Student: The target is a DUF2536 family protein from Bacillales: MDFILDKIETKIEFFEAWDLAALERLIDEAVNRNKALMLDVHSIGHQSVFHPLRGGMLYTAAVHFKLKSV

The starting nanobody, numbered sequentially, is: QVQLQESGGGLVQAGGSLRLSCTASGRTFSAYSMGWFRQAPGKDREFVAAIDYSDGSTDNAGSVKGRFTISRDNAKNTVYLQMNSLKPEDTAVYYCAALPGYYSRDEYRYLYWGQGTQVTVSS

Tutor: All structures and outcomes here are model predictions, untested by experiment.

Student: The first step is D106W+L111Y. Binder D106 grazes target R54, and L111 rests against target E16 and R54. Does binding drop?

Tutor: Yes, it is predicted to drop sharply. No reliable pose emerges, so contacts cannot explain why. The starting design remains the running best.

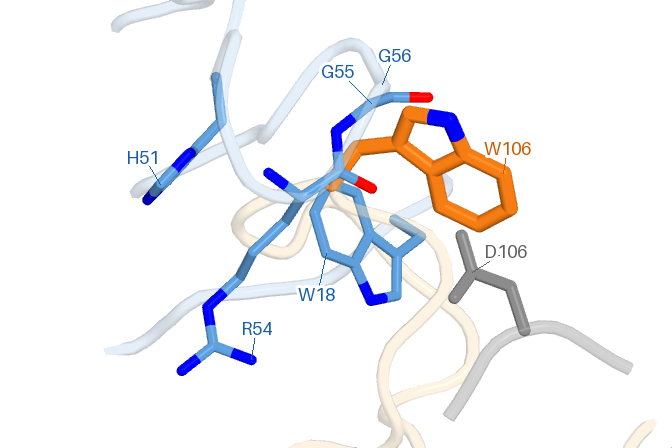
D106W on the earlier pose near target W18, H51 and R54, with the old side chain gray, the new orange and the target blue. Dashes in these pictures mark polar contacts in a single prediction; the discussion ignores those that don't recur across predictions.

Student: Binder R27 hydrogen-bonds to target F14's backbone and touches F15 and L26, near R33. Binder Y108's backbone bonds to target R54. How does R27L+Y108L compare?

Tutor: It is predicted to bind more tightly and becomes the running best. L108 keeps the backbone bond, L27 has no lasting contact, and binder Y32 leaves target L26. Removing a positive charge near target R33 may help, but neither change is isolated.

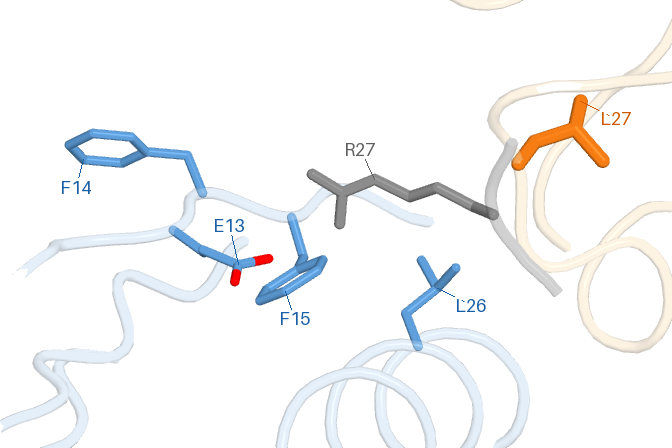
R27L beside target F14, F15 and L26.

Student: Binder T28 hydrogen-bonds to target E29, and Y102's backbone to target D19. Does T28G+Y102S weaken binding?

Tutor: No, predicted binding looks about the same, so the running best stands. G28 only brushes target E29, while binder L27 gains contact with target R33. S102 keeps the backbone bond, which presumably needs no ring.

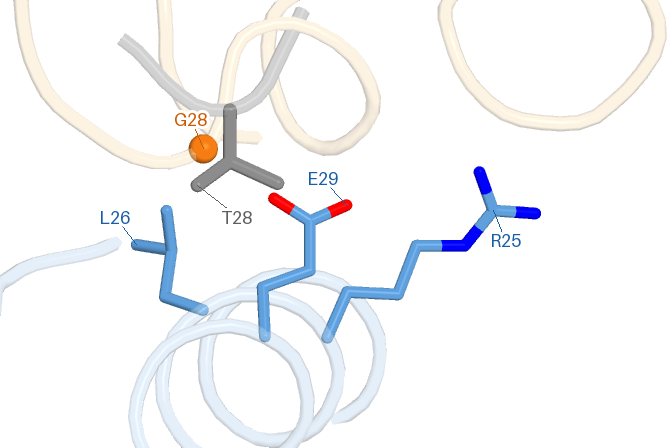
T28G beside target R25, L26 and E29.

Student: Binder Y53 lies against target D19, A22 and R25, hydrogen-bonding to D19 and A22's backbone. Binder G101 skims target W18, D19 and A22. Does Y53F+G101N make a weaker binder?

Tutor: Yes, far weaker in the prediction, with no dependable pose. Phenylalanine lacks tyrosine's hydroxyl, and asparagine may crowd glycine's space; either could matter.

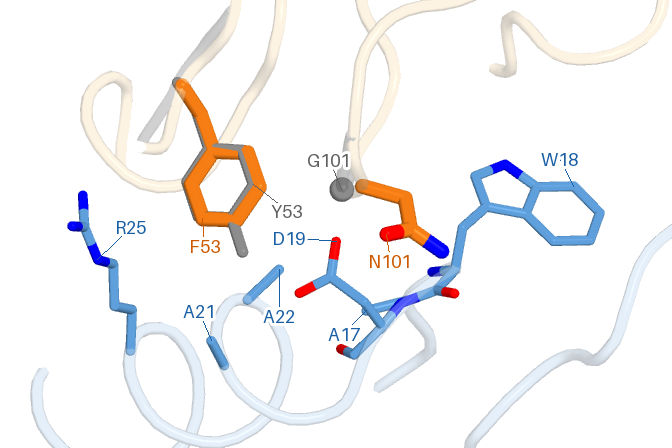
Y53F+G101N on the earlier pose, near target W18, D19, A22 and R25.

Student: Binder L27 has no stable contact. Binder R109 lies against target W18, bonds to it through its own backbone, and hydrogen-bonds to the backbones of target R54 and G55. How would L27R+R109M fare?

Tutor: Likely worse than the running best. R27 regains target F14 and F15. M109 keeps target W18 and touches R54, but loses the bonds to R54 and G55, a plausible cost alongside the restored charge at 27.

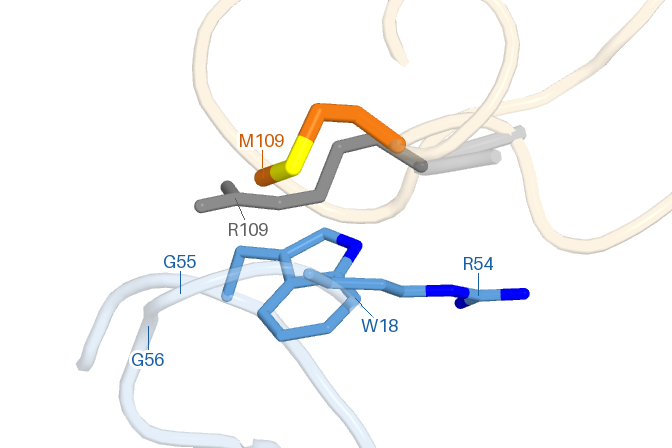
R109M beside target W18, R54 and G55.

Student: Binder L99 touches target W18, and G101 skims target W18, D19 and A22. True or false: L99T+G101V weakens binding.

Tutor: True, predicted binding becomes much weaker, with no trustworthy pose. Branched valine may not fit where glycine sits, though this step cannot separate the changes.

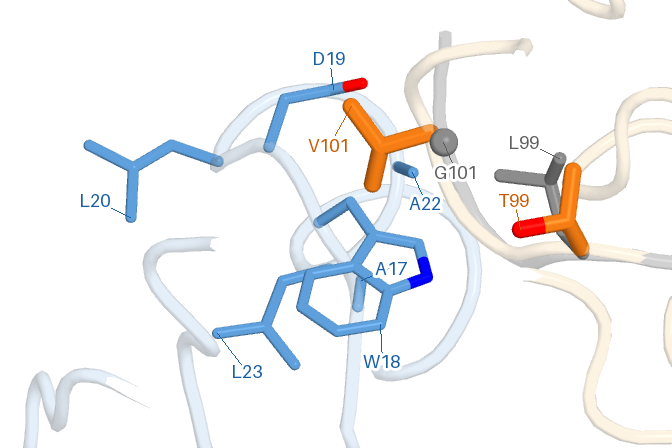
L99T+G101V on the earlier pose, near target W18, D19 and A22.

Student: Binder P100 sits against target A17 and W18, sharing a backbone hydrogen bond with W18. Binder L108's backbone bonds to target R54. Judge P100G+L108R: does binding drop?

Tutor: Yes, computed binding drops. Both bonds survive and R108 adds one to target L53's backbone, but proline's packing disappears and binder L111 leaves target R54. Glycine may also loosen the CDR3 loop.

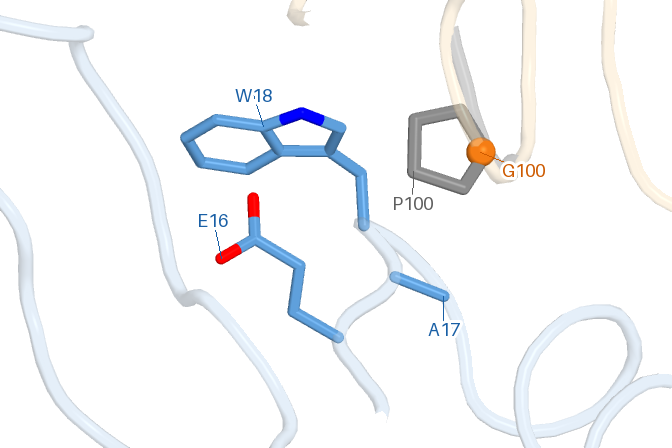
P100G beside target E16, A17 and W18.

Student: Binder L99 and R109 both touch target W18, and R109 also bonds to target R54 and G55. Describe how L99Y+R109I binds.

Tutor: Far more weakly than the running best, the model predicts, with no convincing pose. Tyrosine may be too bulky, and isoleucine cannot make arginine's side-chain hydrogen bonds.

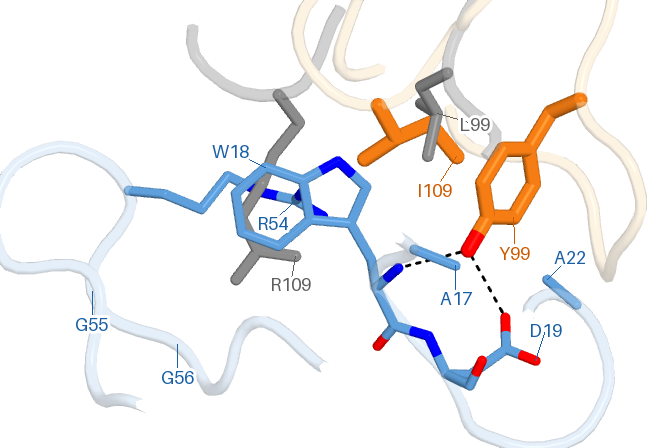
L99Y+R109I near target W18, D19, R54 and G55.

Student: Binder L27 lacks a steady partner, while A31 nestles against target L26. Does L27R+A31T weaken binding?

Tutor: Yes, a large loss is predicted, without a reliable pose. Threonine might crowd the target's helix, and arginine returns a possibly unfavorable charge.

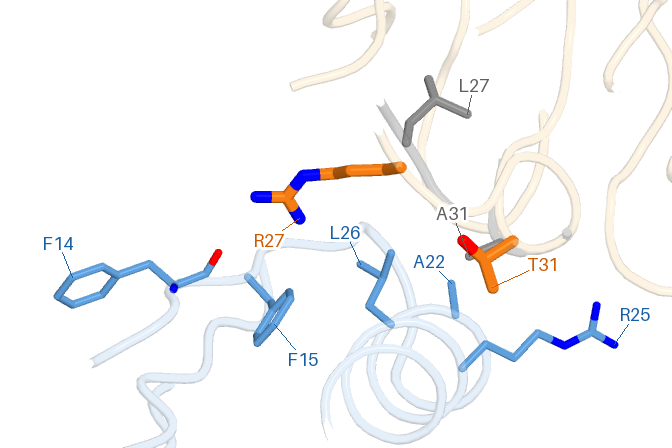
L27R+A31T on the earlier pose, near target F14, F15 and L26.

Student: Binder T28 bonds to target E29, and R109 to target W18, R54 and G55. Does T28N+R109V make a weaker binder?

Tutor: No, predicted binding is roughly unchanged, and the running best stays. The pose differs, however: V109 meets target L26, and N28 has no lasting contact. The tie therefore doesn't show that valine can do arginine's job.

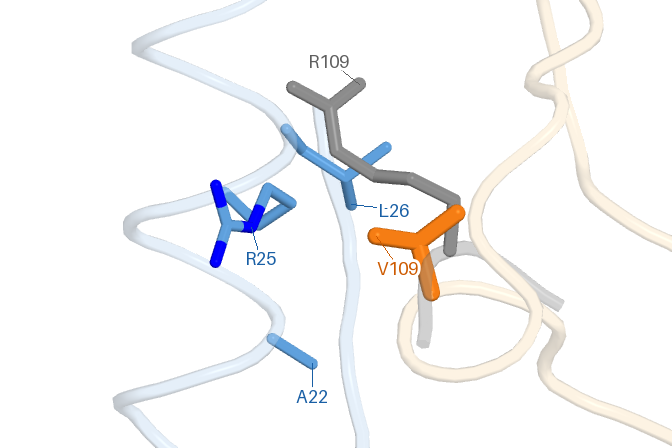
R109V near target A22, R25 and L26, with the old binder laid onto the new pose.

Student: Binder S54 grazes target R25, and binder Y112 has no steady contact. Were the binder to carry S54Q+Y112K, how would it fare?

Tutor: Likely better, and it becomes the running best. Binder Q54 only brushes target A21 and R25, and K112 finds no stable partner, so the contacts leave this gain unexplained.

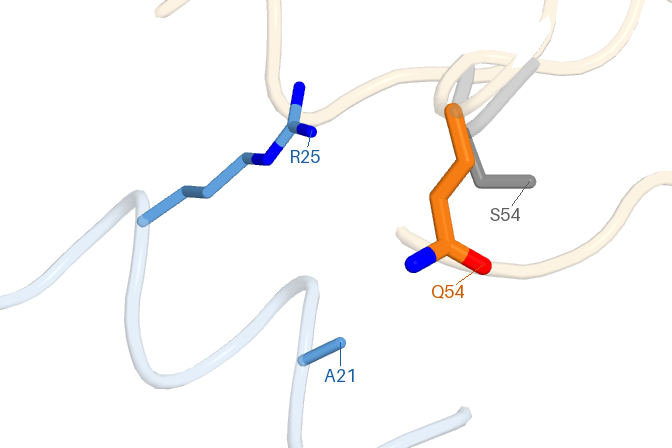
S54Q beside target A21 and R25.

Student: Binder L99 leans on target W18. True or false: L99T alone weakens binding.

Tutor: False, predicted binding strengthens, and the change is kept. T99 still touches target W18 and adds a hydrogen bond to it, probably the source of the gain. Binder P100's packing shifts from target W18 to E16. This suggests G101V was the trouble in the earlier pairing.

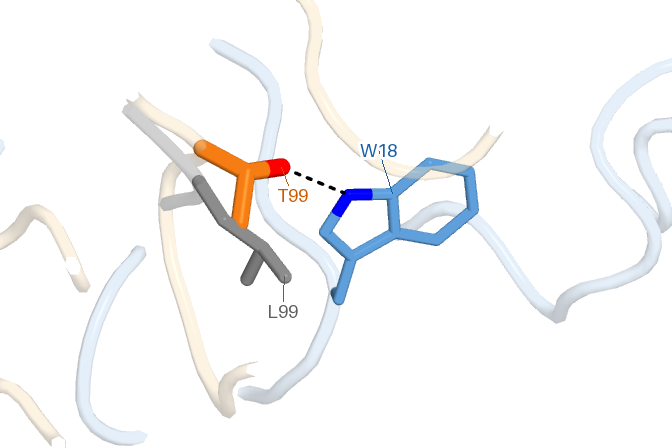
L99T beside target W18.

Student: Binder R109 bonds to target W18, R54 and G55, and L111 touches target E16 and R54. Judge R109E+L111I: does binding drop?

Tutor: Yes, predicted binding drops steeply. E109 forms a salt bridge with target R54 but loses arginine's hydrogen bonds, I111 only grazes target E16, and binder L108's backbone bond goes. The new charge pair apparently cannot offset those losses.

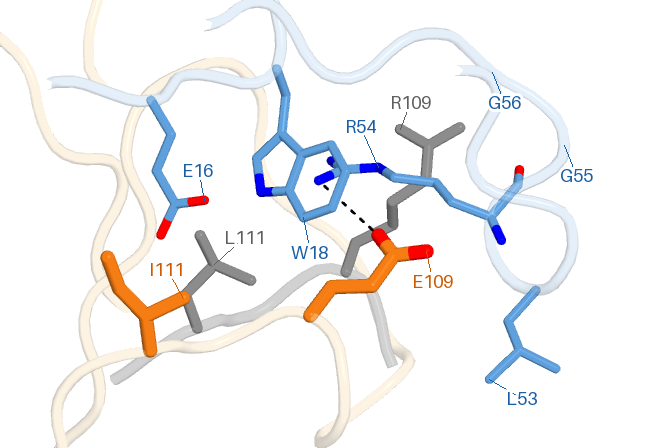
R109E+L111I near target E16, W18, R54 and G55.

Student: Binder A31 touches target L26, and R109 bridges target W18, R54 and G55. How does A31S+R109I compare with the running best?

Tutor: It is expected to bind far more weakly. The pose shifts: I109 keeps the backbone bond to target W18 but only packs against R54, and S31 skims the helix. Binder S30 and Y53 lose bonds to target R25 and D19 respectively, so the damage seems to spread across the interface.

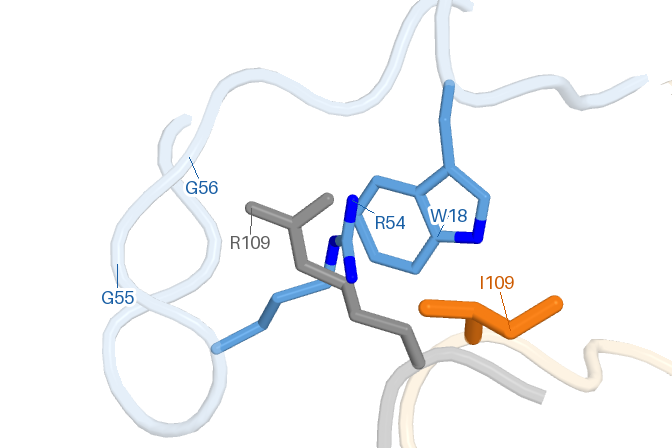
R109I beside target W18, R54 and G55.

Student: Binder Y53 covers target D19, A22 and R25, and L108's backbone bonds to target R54. Does Y53S+L108S weaken binding?

Tutor: Yes, greatly, by the prediction. S108 keeps its bond, while S53 scarcely reaches target R25. Losing tyrosine's packing and hydrogen bonds is the likelier cause.

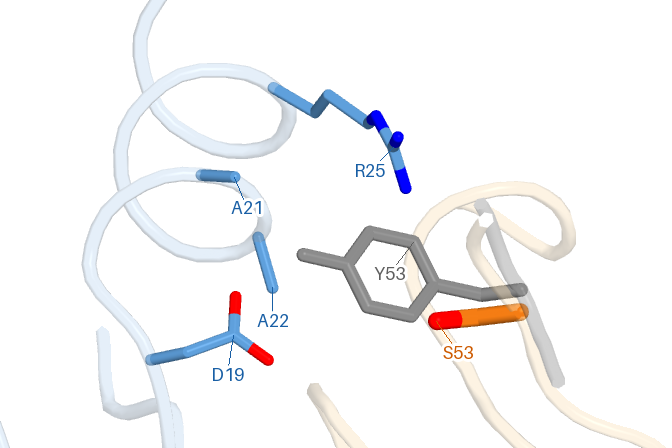
Y53S beside target D19, A22 and R25.

Student: With binder Y53 still against target D19, A22 and R25, does Y53V make a weaker binder?

Tutor: Yes, predicted binding is far weaker, with no credible pose. This change stands alone, so the tyrosine itself appears important, probably for both its reach and its hydroxyl.

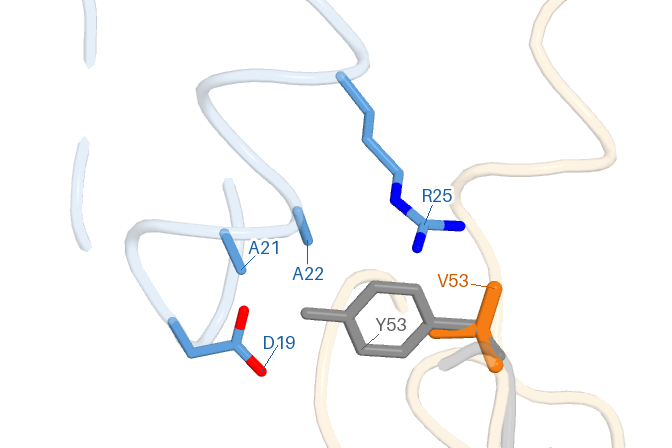
Y53V on the earlier pose, near target D19, A22 and R25.

Student: Which design is best overall?

Tutor: The one carrying R27L+S54Q+L99T+Y108L+Y112K, predicted to bind far better than the start, with a confidently modelled interface: QVQLQESGGGLVQAGGSLRLSCTASGLTFSAYSMGWFRQAPGKDREFVAAIDYQDGSTDNAGSVKGRFTISRDNAKNTVYLQMNSLKPEDTAVYYCAATPGYYSRDELRYLKWGQGTQVTVSS

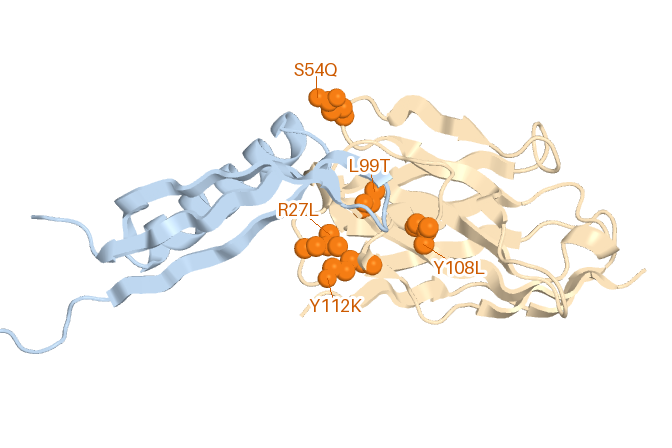
The final complex, with the target pale blue, the binder pale orange and side chains that differ from the start as orange spheres.

Student: What does this target want from a binder?

Tutor: The predictions favor a CDR3 gathered around target W18: threonine at 99 for packing and a hydrogen bond, proline at 100 against the target's strand, arginine at 109 reaching the backbones of target R54 and G55, and leucine at 111 against target E16 and R54. Binder positions 102 and 108 bond through their backbones and seem less particular about side chains.

Along the target's helix, they favor tyrosine at binder 53, also bonding to target D19, and probably a small alanine at 31 against target L26.

They argue against shrinking binder Y53. More tentatively, since the evidence comes from paired changes, they disfavor anything larger than glycine at 101, arginine at 27 near target R33, and trading R109's hydrogen bonds for hydrophobic contact or a salt bridge.